Interviewer: What surface does this 68-residue minibinder cover on its target, the gammaproteobacterial outer membrane lipoprotein carrier protein LolA?

The target sequence is: MNRYLLFFLLLLSSASYAELTFKQLDNVSEAPEQLSGHFTQEKYLSALDTSLISTGLFYYHQGQMLQWKTLKPIQNELVMTPSAIINKQGDQELLRLDTNSNPIAGILSEIFFSALAAEWNNLAMYFELSGEINGKNWYAKLLPTDRTMAQVISLVELKGDTLLRELIFHEKSGDRTTIRFDRLNQ

The starting binder is: MESEGEPFSEEAFRALIIFQKYLFLLPALGPEDLRKFVDRTVEEVRENGISVEVFYRALERILEAMRR

Here is the predicted structure of the unmutated complex.
């Protein structure tokens, strides 16, 4: 009896203790003016139980743009700005997606910019936050409050120390996109 | 050949890895943009010596699975 009662109390306490504020997260993370490094991206296709993996380099400049240079399996460059997502090959623009006419793409871009910039208040308009801080390490769960986004994304998970280290998009379909960053330079 | 429930062949997997760069954007694409990205992938599949029919079959399996 005591172990089940204690277990029930721990479950209730865990839900209560999982609360985290955007201000608390802001206190443990840095807002770099620029950041570069390596990424690994994994797209898990749940219905097919198969993952697709790419790797490359990224370059982030606060408030301006994010360069996403895939090196494997195929070399490719995306440039993300507040207004557009641009597929490039060298100096040539191959495709452009306007974020003003593509609201979901705009929100996805904003998640990347805000998380890399540690501008957590920007996300409060679109998400409920929960998670924990343990010393220098933090973990955040973002639940969409926007109905259009909730039809596509069920949950976003973020992990980091002073800088963002991992981002996981959980899609409504059961698919998941995991992005891990390493060899970071400011 | 690929059938229902089978793992992707190595050739199909290589084709999907080429397409992977667009998969992050897939939920955000309208039909015209999707067509352009698929057409671009077909060119790259050919350039890498991969069967276009294998790519189309693999893509169809993904899209069918996503409609659930």
């Amino acid at each position: 009896m005591n172990r089940y009662l204690l277990f029930f109390l721990l479950l209730l306490s865990s839900a209560s203790y999982a609360e985290l504020t955007f201000k608390q997260l802001d206190n443990v993370s840095e807002a770099p003016e620029q950041l570069s490094g390596h990424f690994t991206q994994e797209k898990y296709l749940s219905a097919l139980d198969t993952s697709l993996i790419s790797t490359g380099l990224f370059y982030y400049h606060q408030g301006q743009m994010l360069q996403w240079k895939t090196l494997k399996p195929i070399q490719n460059e995306l440039v993300m700005t507040p207004s557009a997502i641009i597929n490039k090959q060298g100096d040539q623009e191959l495709l452009r997606l306007d974020t003003n006419s593509n609201p979901i793409a705009g929100i996805l871009s904003e998640i990347f910019f805000s998380a890399l910039a540690a501008e957590w208040n920007n996300l409060a308009m679109y998400f409920e936050l929960s998670g924990e801080i343990n010393g220098k390490n933090w973990y955040a769960k973002l639940l969409p409050t926007d109905r259009t986004m909730a039809q596509v994304i069920s949950l976003v998970e973020l992990k980091g120390d002073t800088l963002l280290r991992e981002l996981i998009f959980h899609e409504k379909s059961g698919d998941r996109t995991t992005i891990r960053f390493d060899r970071l330079n400011q | 050949m690929e059938s229902e429930g089978e793992p992707f062949s190595e050739e199909a997997f290589r084709a999907l890895i080429i397409f992977q760069k667009y998969l992050f954007l897939l939920p955000a694409l309208g039909p015209e943009d999707l067509r352009k990205f698929v057409d671009r992938t077909v060119e790259e599949v050919r350039e890498n010596g991969i069967s276009v029919e294998v790519f189309y079959r693999a893509l169809e399996r993904i899209l069918e699975a996503m409609r659930r």

Designer: It covers a largely hydrophobic surface of LolA's strands, with neighboring loops and helices, mainly using its own first helix. All structures and binding effects here are computed rather than measured, and may be mistaken.

Interviewer: Imagine the starting binder, our running best, with only the substitution Phe24Gly. How does its affinity compare?

Designer: Predicted affinity is lower. Phe24, in the binder's first helix, nestles against LolA's Leu108, Phe112 and Phe169. With glycine, no reliable binding arrangement emerges, probably because there is no side chain to fill that hydrophobic patch. Glycine also tends to destabilize helices, which could add to the cost.

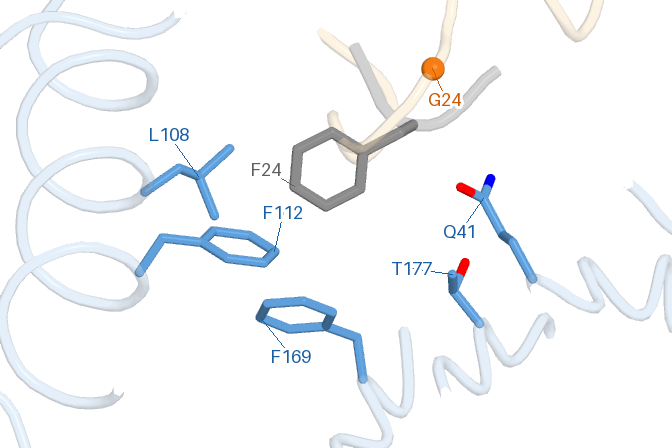
Phe24Gly is shown near LolA's Leu108, Phe112 and Phe169, with the old side chain gray, the new residue orange and target residues blue. Here and below, any dashes link polar atoms that lie close in one sampled model; only those that persist from model to model count as bonds in the text.

Interviewer: Would Gln20Lys make it bind any differently?

Designer: Yes, it is expected to bind more weakly. This first-helix glutamine lies against LolA's Leu52 and hydrogen-bonds to its backbone. Lysine replaces a neutral amide with a positive charge. That design cannot be placed with confidence, so repulsion from LolA's nearby Lys43 is only a possible explanation.

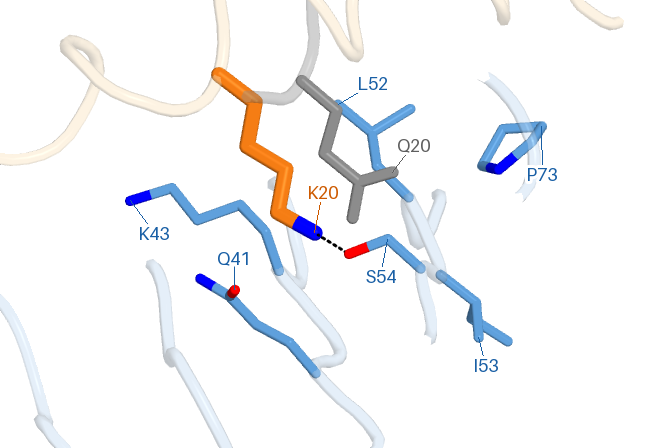
Gln20Lys is shown with LolA's Lys43, Leu52 and Pro73.

Interviewer: Is Glu44Ile predicted to strengthen or weaken binding?

Designer: It is predicted to weaken it. Glu44, in the binder's second helix, has no lasting contact with LolA, yet isoleucine leaves the complex uncertain. The contacts don't explain this.

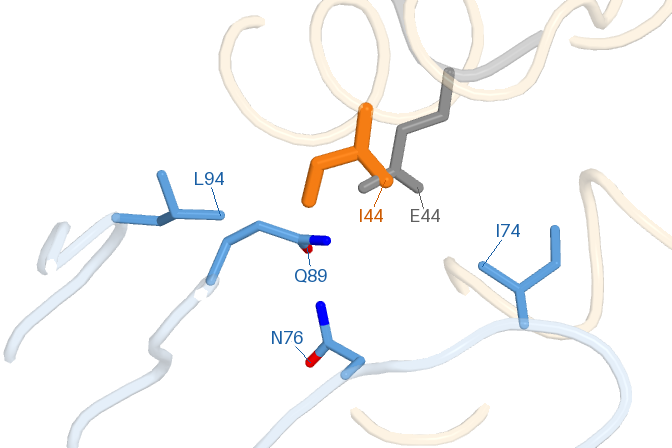
Glu44Ile is shown with LolA's Ile74, Asn76, Gln89 and Leu94.

Interviewer: Does Leu23Tyr gain or lose affinity relative to the running best?

Designer: Neither, as modelled. The first-helix leucine rests against LolA's Lys43, whereas tyrosine finds no steady partner. Binder Gln20 also loses its hydrogen bond to LolA's Leu52, suggesting that neither contact is essential. Leucine stays.

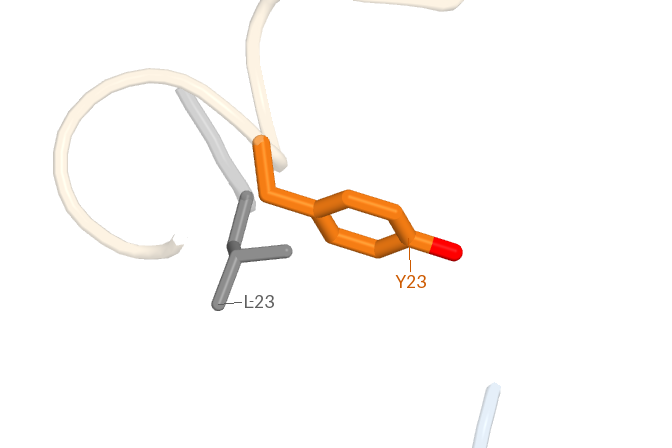
Leu23Tyr is shown with the old binder overlaid on the new pose and no target residue close enough to draw.

Interviewer: Suppose the only substitution is Leu29Glu. How does affinity compare?

Designer: Predicted affinity is comparable. This binder loop position gives up its contact with LolA's Leu97, and the binder shifts. Binder Arg14 now meets LolA's Pro73 and hydrogen-bonds to that backbone, and binder Phe24 reaches LolA's Ile85, while binder Gln20 and Leu23 lose their contacts. The gains may offset the losses, and the substitution is not kept.

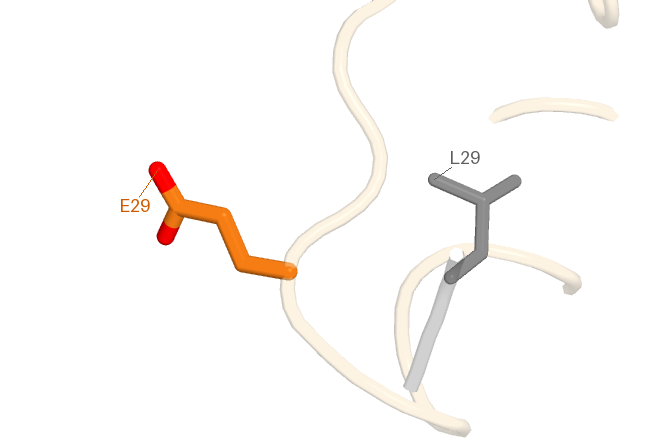
Leu29Glu is shown with the old binder overlaid on the new pose and no target residue within drawing range.

Interviewer: Would Lys21Ala change how well it binds?

Designer: Yes, computed binding is weaker. Lys21 extends from the binder's first helix to LolA's Asn76, and with alanine the binder has no dependable placement. A methyl group may be too short to span that gap.

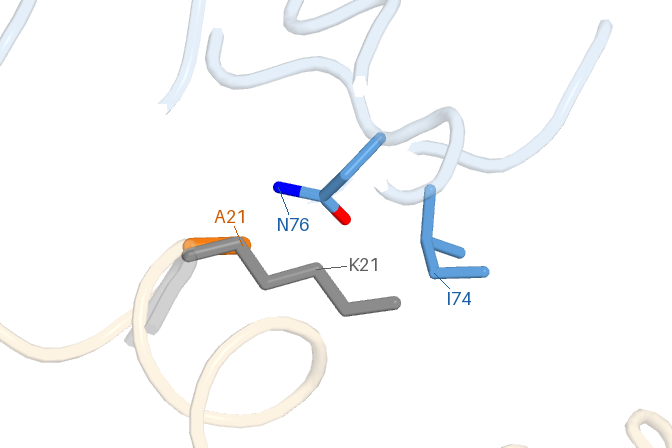
Lys21Ala is shown beside LolA's Ile74 and Asn76.

Interviewer: Should we expect Ile17Ala to strengthen or weaken binding?

Designer: Neither; predicted binding stays about the same. Both side chains reach LolA's Pro73 from the first helix, so a small nonpolar group seems sufficient here. The running best keeps isoleucine.

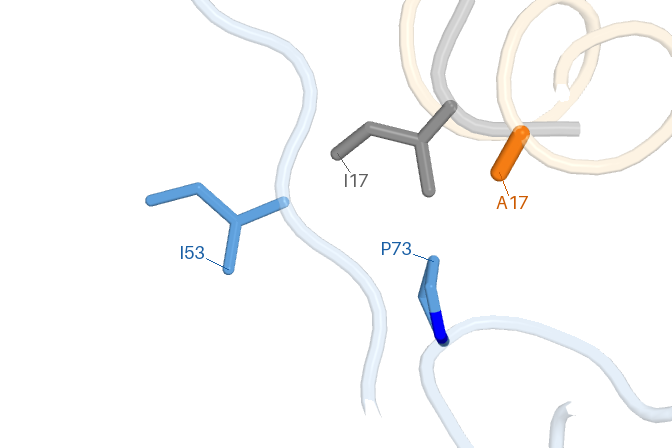
Ile17Ala is shown beside LolA's Ile53 and Pro73.

Interviewer: Does Phe24Arg lose or gain affinity?

Designer: It loses predicted affinity. The ring that meets LolA's Leu108, Phe112 and Phe169 is gone, and no convincing complex forms. Arginine is large but charged, so together with the glycine result, this suggests the patch needs nonpolar bulk.

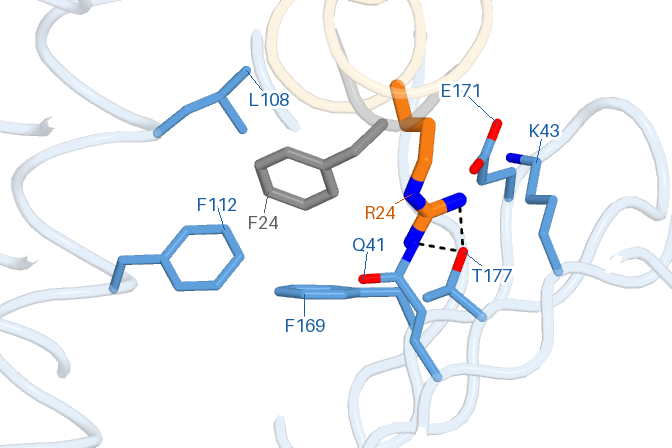
Phe24Arg is shown among LolA's Lys43, Leu108, Phe112, Phe169 and Glu171.

Interviewer: Picture the running best with just Glu44Leu. Where does its affinity stand?

Designer: Lower, by prediction. As with isoleucine, replacing a glutamate that has no stable target contact leaves the binder's position unresolved. Leucine suits helices well, so the lost charge seems a likelier cause than poor helix formation.

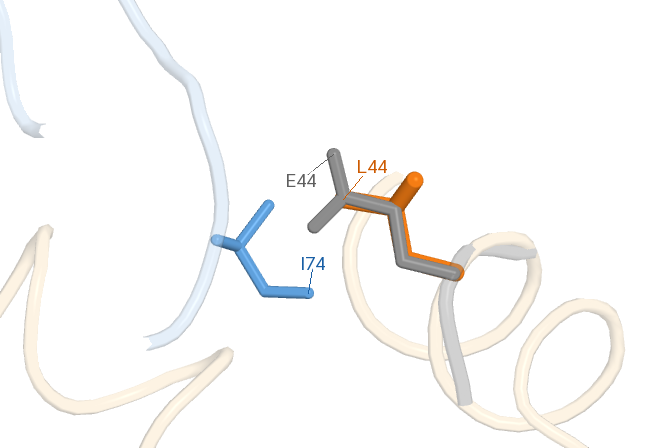
Glu44Leu is shown near LolA's Ile74, with the variant overlaid on the earlier design's pose.

Interviewer: Would Pro27Val bind any differently from the running best?

Designer: No, modelled binding is essentially unchanged. Valine preserves this first-helix position's nonpolar contact with LolA's Val152, so the ring seems dispensable. Binder Ile62 picks up LolA's Leu48, while binder Leu23 lets go of LolA's Lys43. Proline stays.

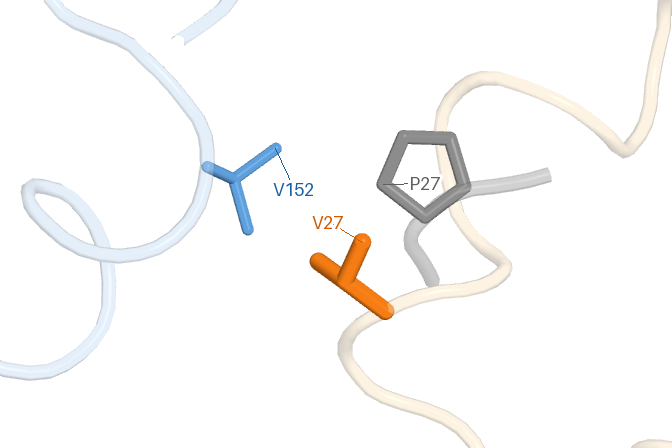
Pro27Val is shown beside LolA's Val152.

Interviewer: Is Leu29Arg predicted to tighten or loosen binding?

Designer: It is predicted to loosen it. The binder's loop leucine lies against LolA's Leu97, while the arginine design finds no clear seat. Since glutamate is tolerated here, losing leucine is not a sufficient explanation; arginine's length or positive charge may be responsible. The starting design remains the running best.

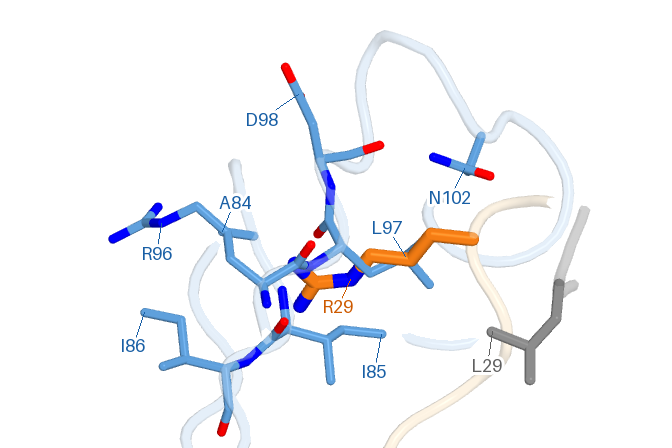
Leu29Arg is overlaid on the earlier design's pose near LolA's Ile85, Arg96, Leu97 and Asn102.

Interviewer: Does Phe8Leu gain or lose affinity?

Designer: It gains predicted affinity and becomes the running best. The binder's loop phenylalanine leans on LolA's Leu48 and Thr50. Leucine only grazes them, but Ile62 in the binder's third helix now reaches that same Leu48. The smaller side chain may let the surfaces settle together.

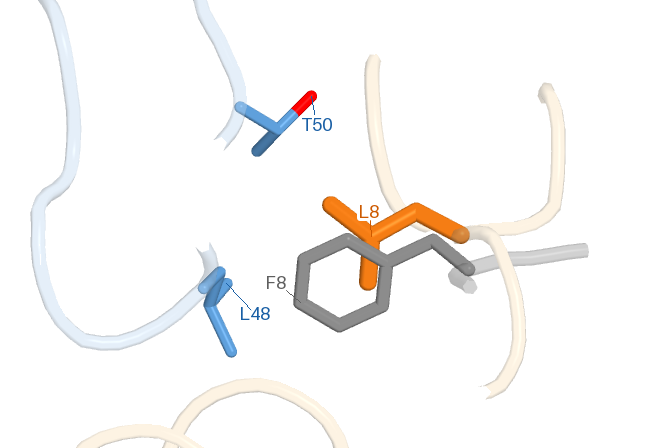
Phe8Leu is shown beside LolA's Leu48 and Thr50.

Interviewer: Imagine adding only Arg14Ile to that design. How does affinity compare?

Designer: Predicted affinity is far lower, so arginine stays. It merely brushes LolA's Ile74 from the first helix, whereas isoleucine sits against that residue, and binder Tyr22 gains a hydrogen bond to LolA's Asn87. These added contacts don't account for the large drop.

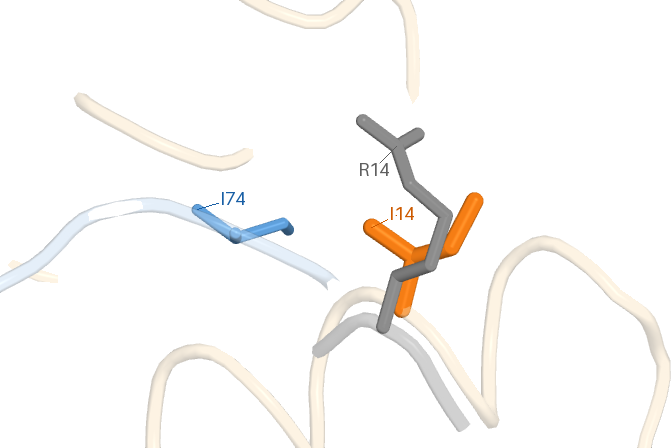
Arg14Ile is shown beside LolA's Ile74.

Interviewer: Would Glu44Ser alter binding?

Designer: Yes, expected binding is much weaker, and glutamate stays. A faint contact with LolA's Asn87 gives way to a faint one with its Gln89, which explains little. Isoleucine, leucine and serine all remove a negative charge, and that charge may support the binder's fold or its electrostatic fit.

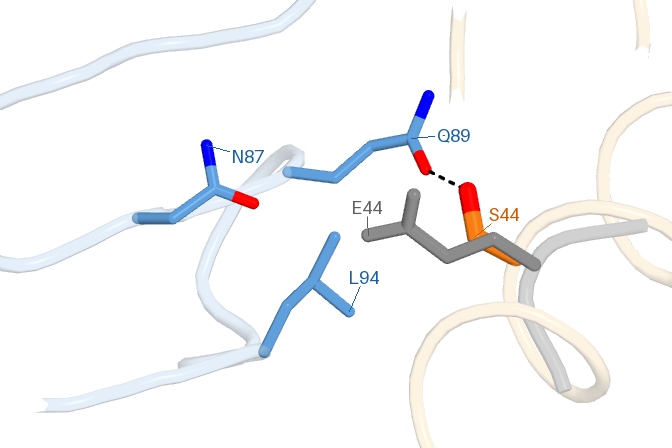
Glu44Ser is shown with LolA's Asn87, Gln89 and Leu94.

Interviewer: Is Arg61Asn predicted to strengthen or weaken binding?

Designer: It is predicted to strengthen it, and joins Phe8Leu in the running best. Both side chains contact LolA's Leu48 from the third helix, so the benefit may be indirect. Binder Lys21 gains a hydrogen bond to LolA's Gln89, and binder Tyr22 and Phe24 reach LolA's Leu94 and Leu78 respectively, while binder Asp33 leaves LolA's Leu97.

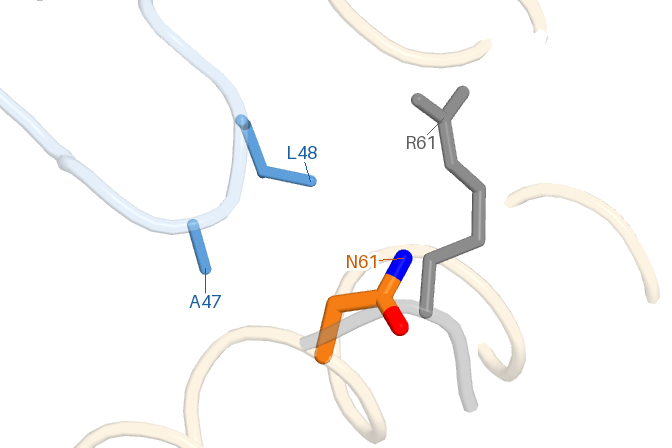
Arg61Asn is shown near LolA's Ala47 and Leu48, with the old binder overlaid on the new pose.

Interviewer: Does Phe37Val lose or gain affinity relative to the running best?

Designer: It gains computed affinity and is carried forward. This second-helix phenylalanine covers LolA's Leu94 and Leu95, while valine just skims the latter. Binder Lys21 trades its bond to LolA's Gln89 for a backbone hydrogen bond to LolA's Asn87 and contact with its Leu94, and binder Phe24 picks up a contact with LolA's Phe169. Less bulk may let the first helix seat better.

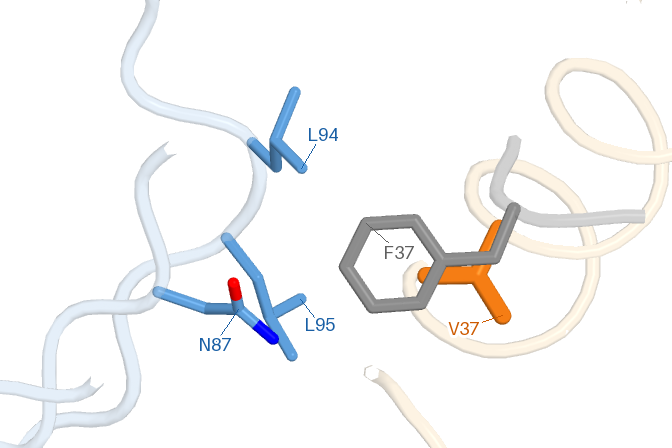
Phe37Val is shown with LolA's Asn87, Leu94 and Leu95.

Interviewer: Which design is best overall?

Designer: The one combining Phe8Leu, Arg61Asn and Phe37Val. It is predicted to bind far better than the start, with a confidently modelled interface.

Its sequence is: MESEGEPLSEEAFRALIIFQKYLFLLPALGPEDLRKVVDRTVEEVRENGISVEVFYRALENILEAMRR

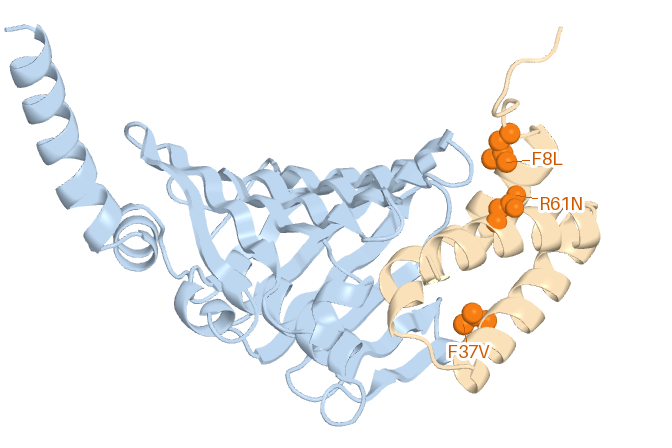
The whole final complex shows LolA in pale blue and the binder in pale orange, with side chains that differ from the start as orange spheres.

Interviewer: What does LolA want from a binder?

Designer: The predictions favor a first helix that carries the interface, with nonpolar bulk at binder position 24 facing LolA's Leu108, Phe112 and Phe169. Elsewhere on the binder, they favor neutral glutamine at 20, lysine's reach at 21, and smaller side chains around that helix: leucine at 8, valine at 37 and asparagine at 61. Positions 17, 23 and 27 tolerate some change. The predictions disfavor glycine or arginine at 24, lysine at 20, alanine at 21, arginine at 29, and the uncharged replacements tried for the binder's Arg14 and Glu44, even though those two hardly reach the target.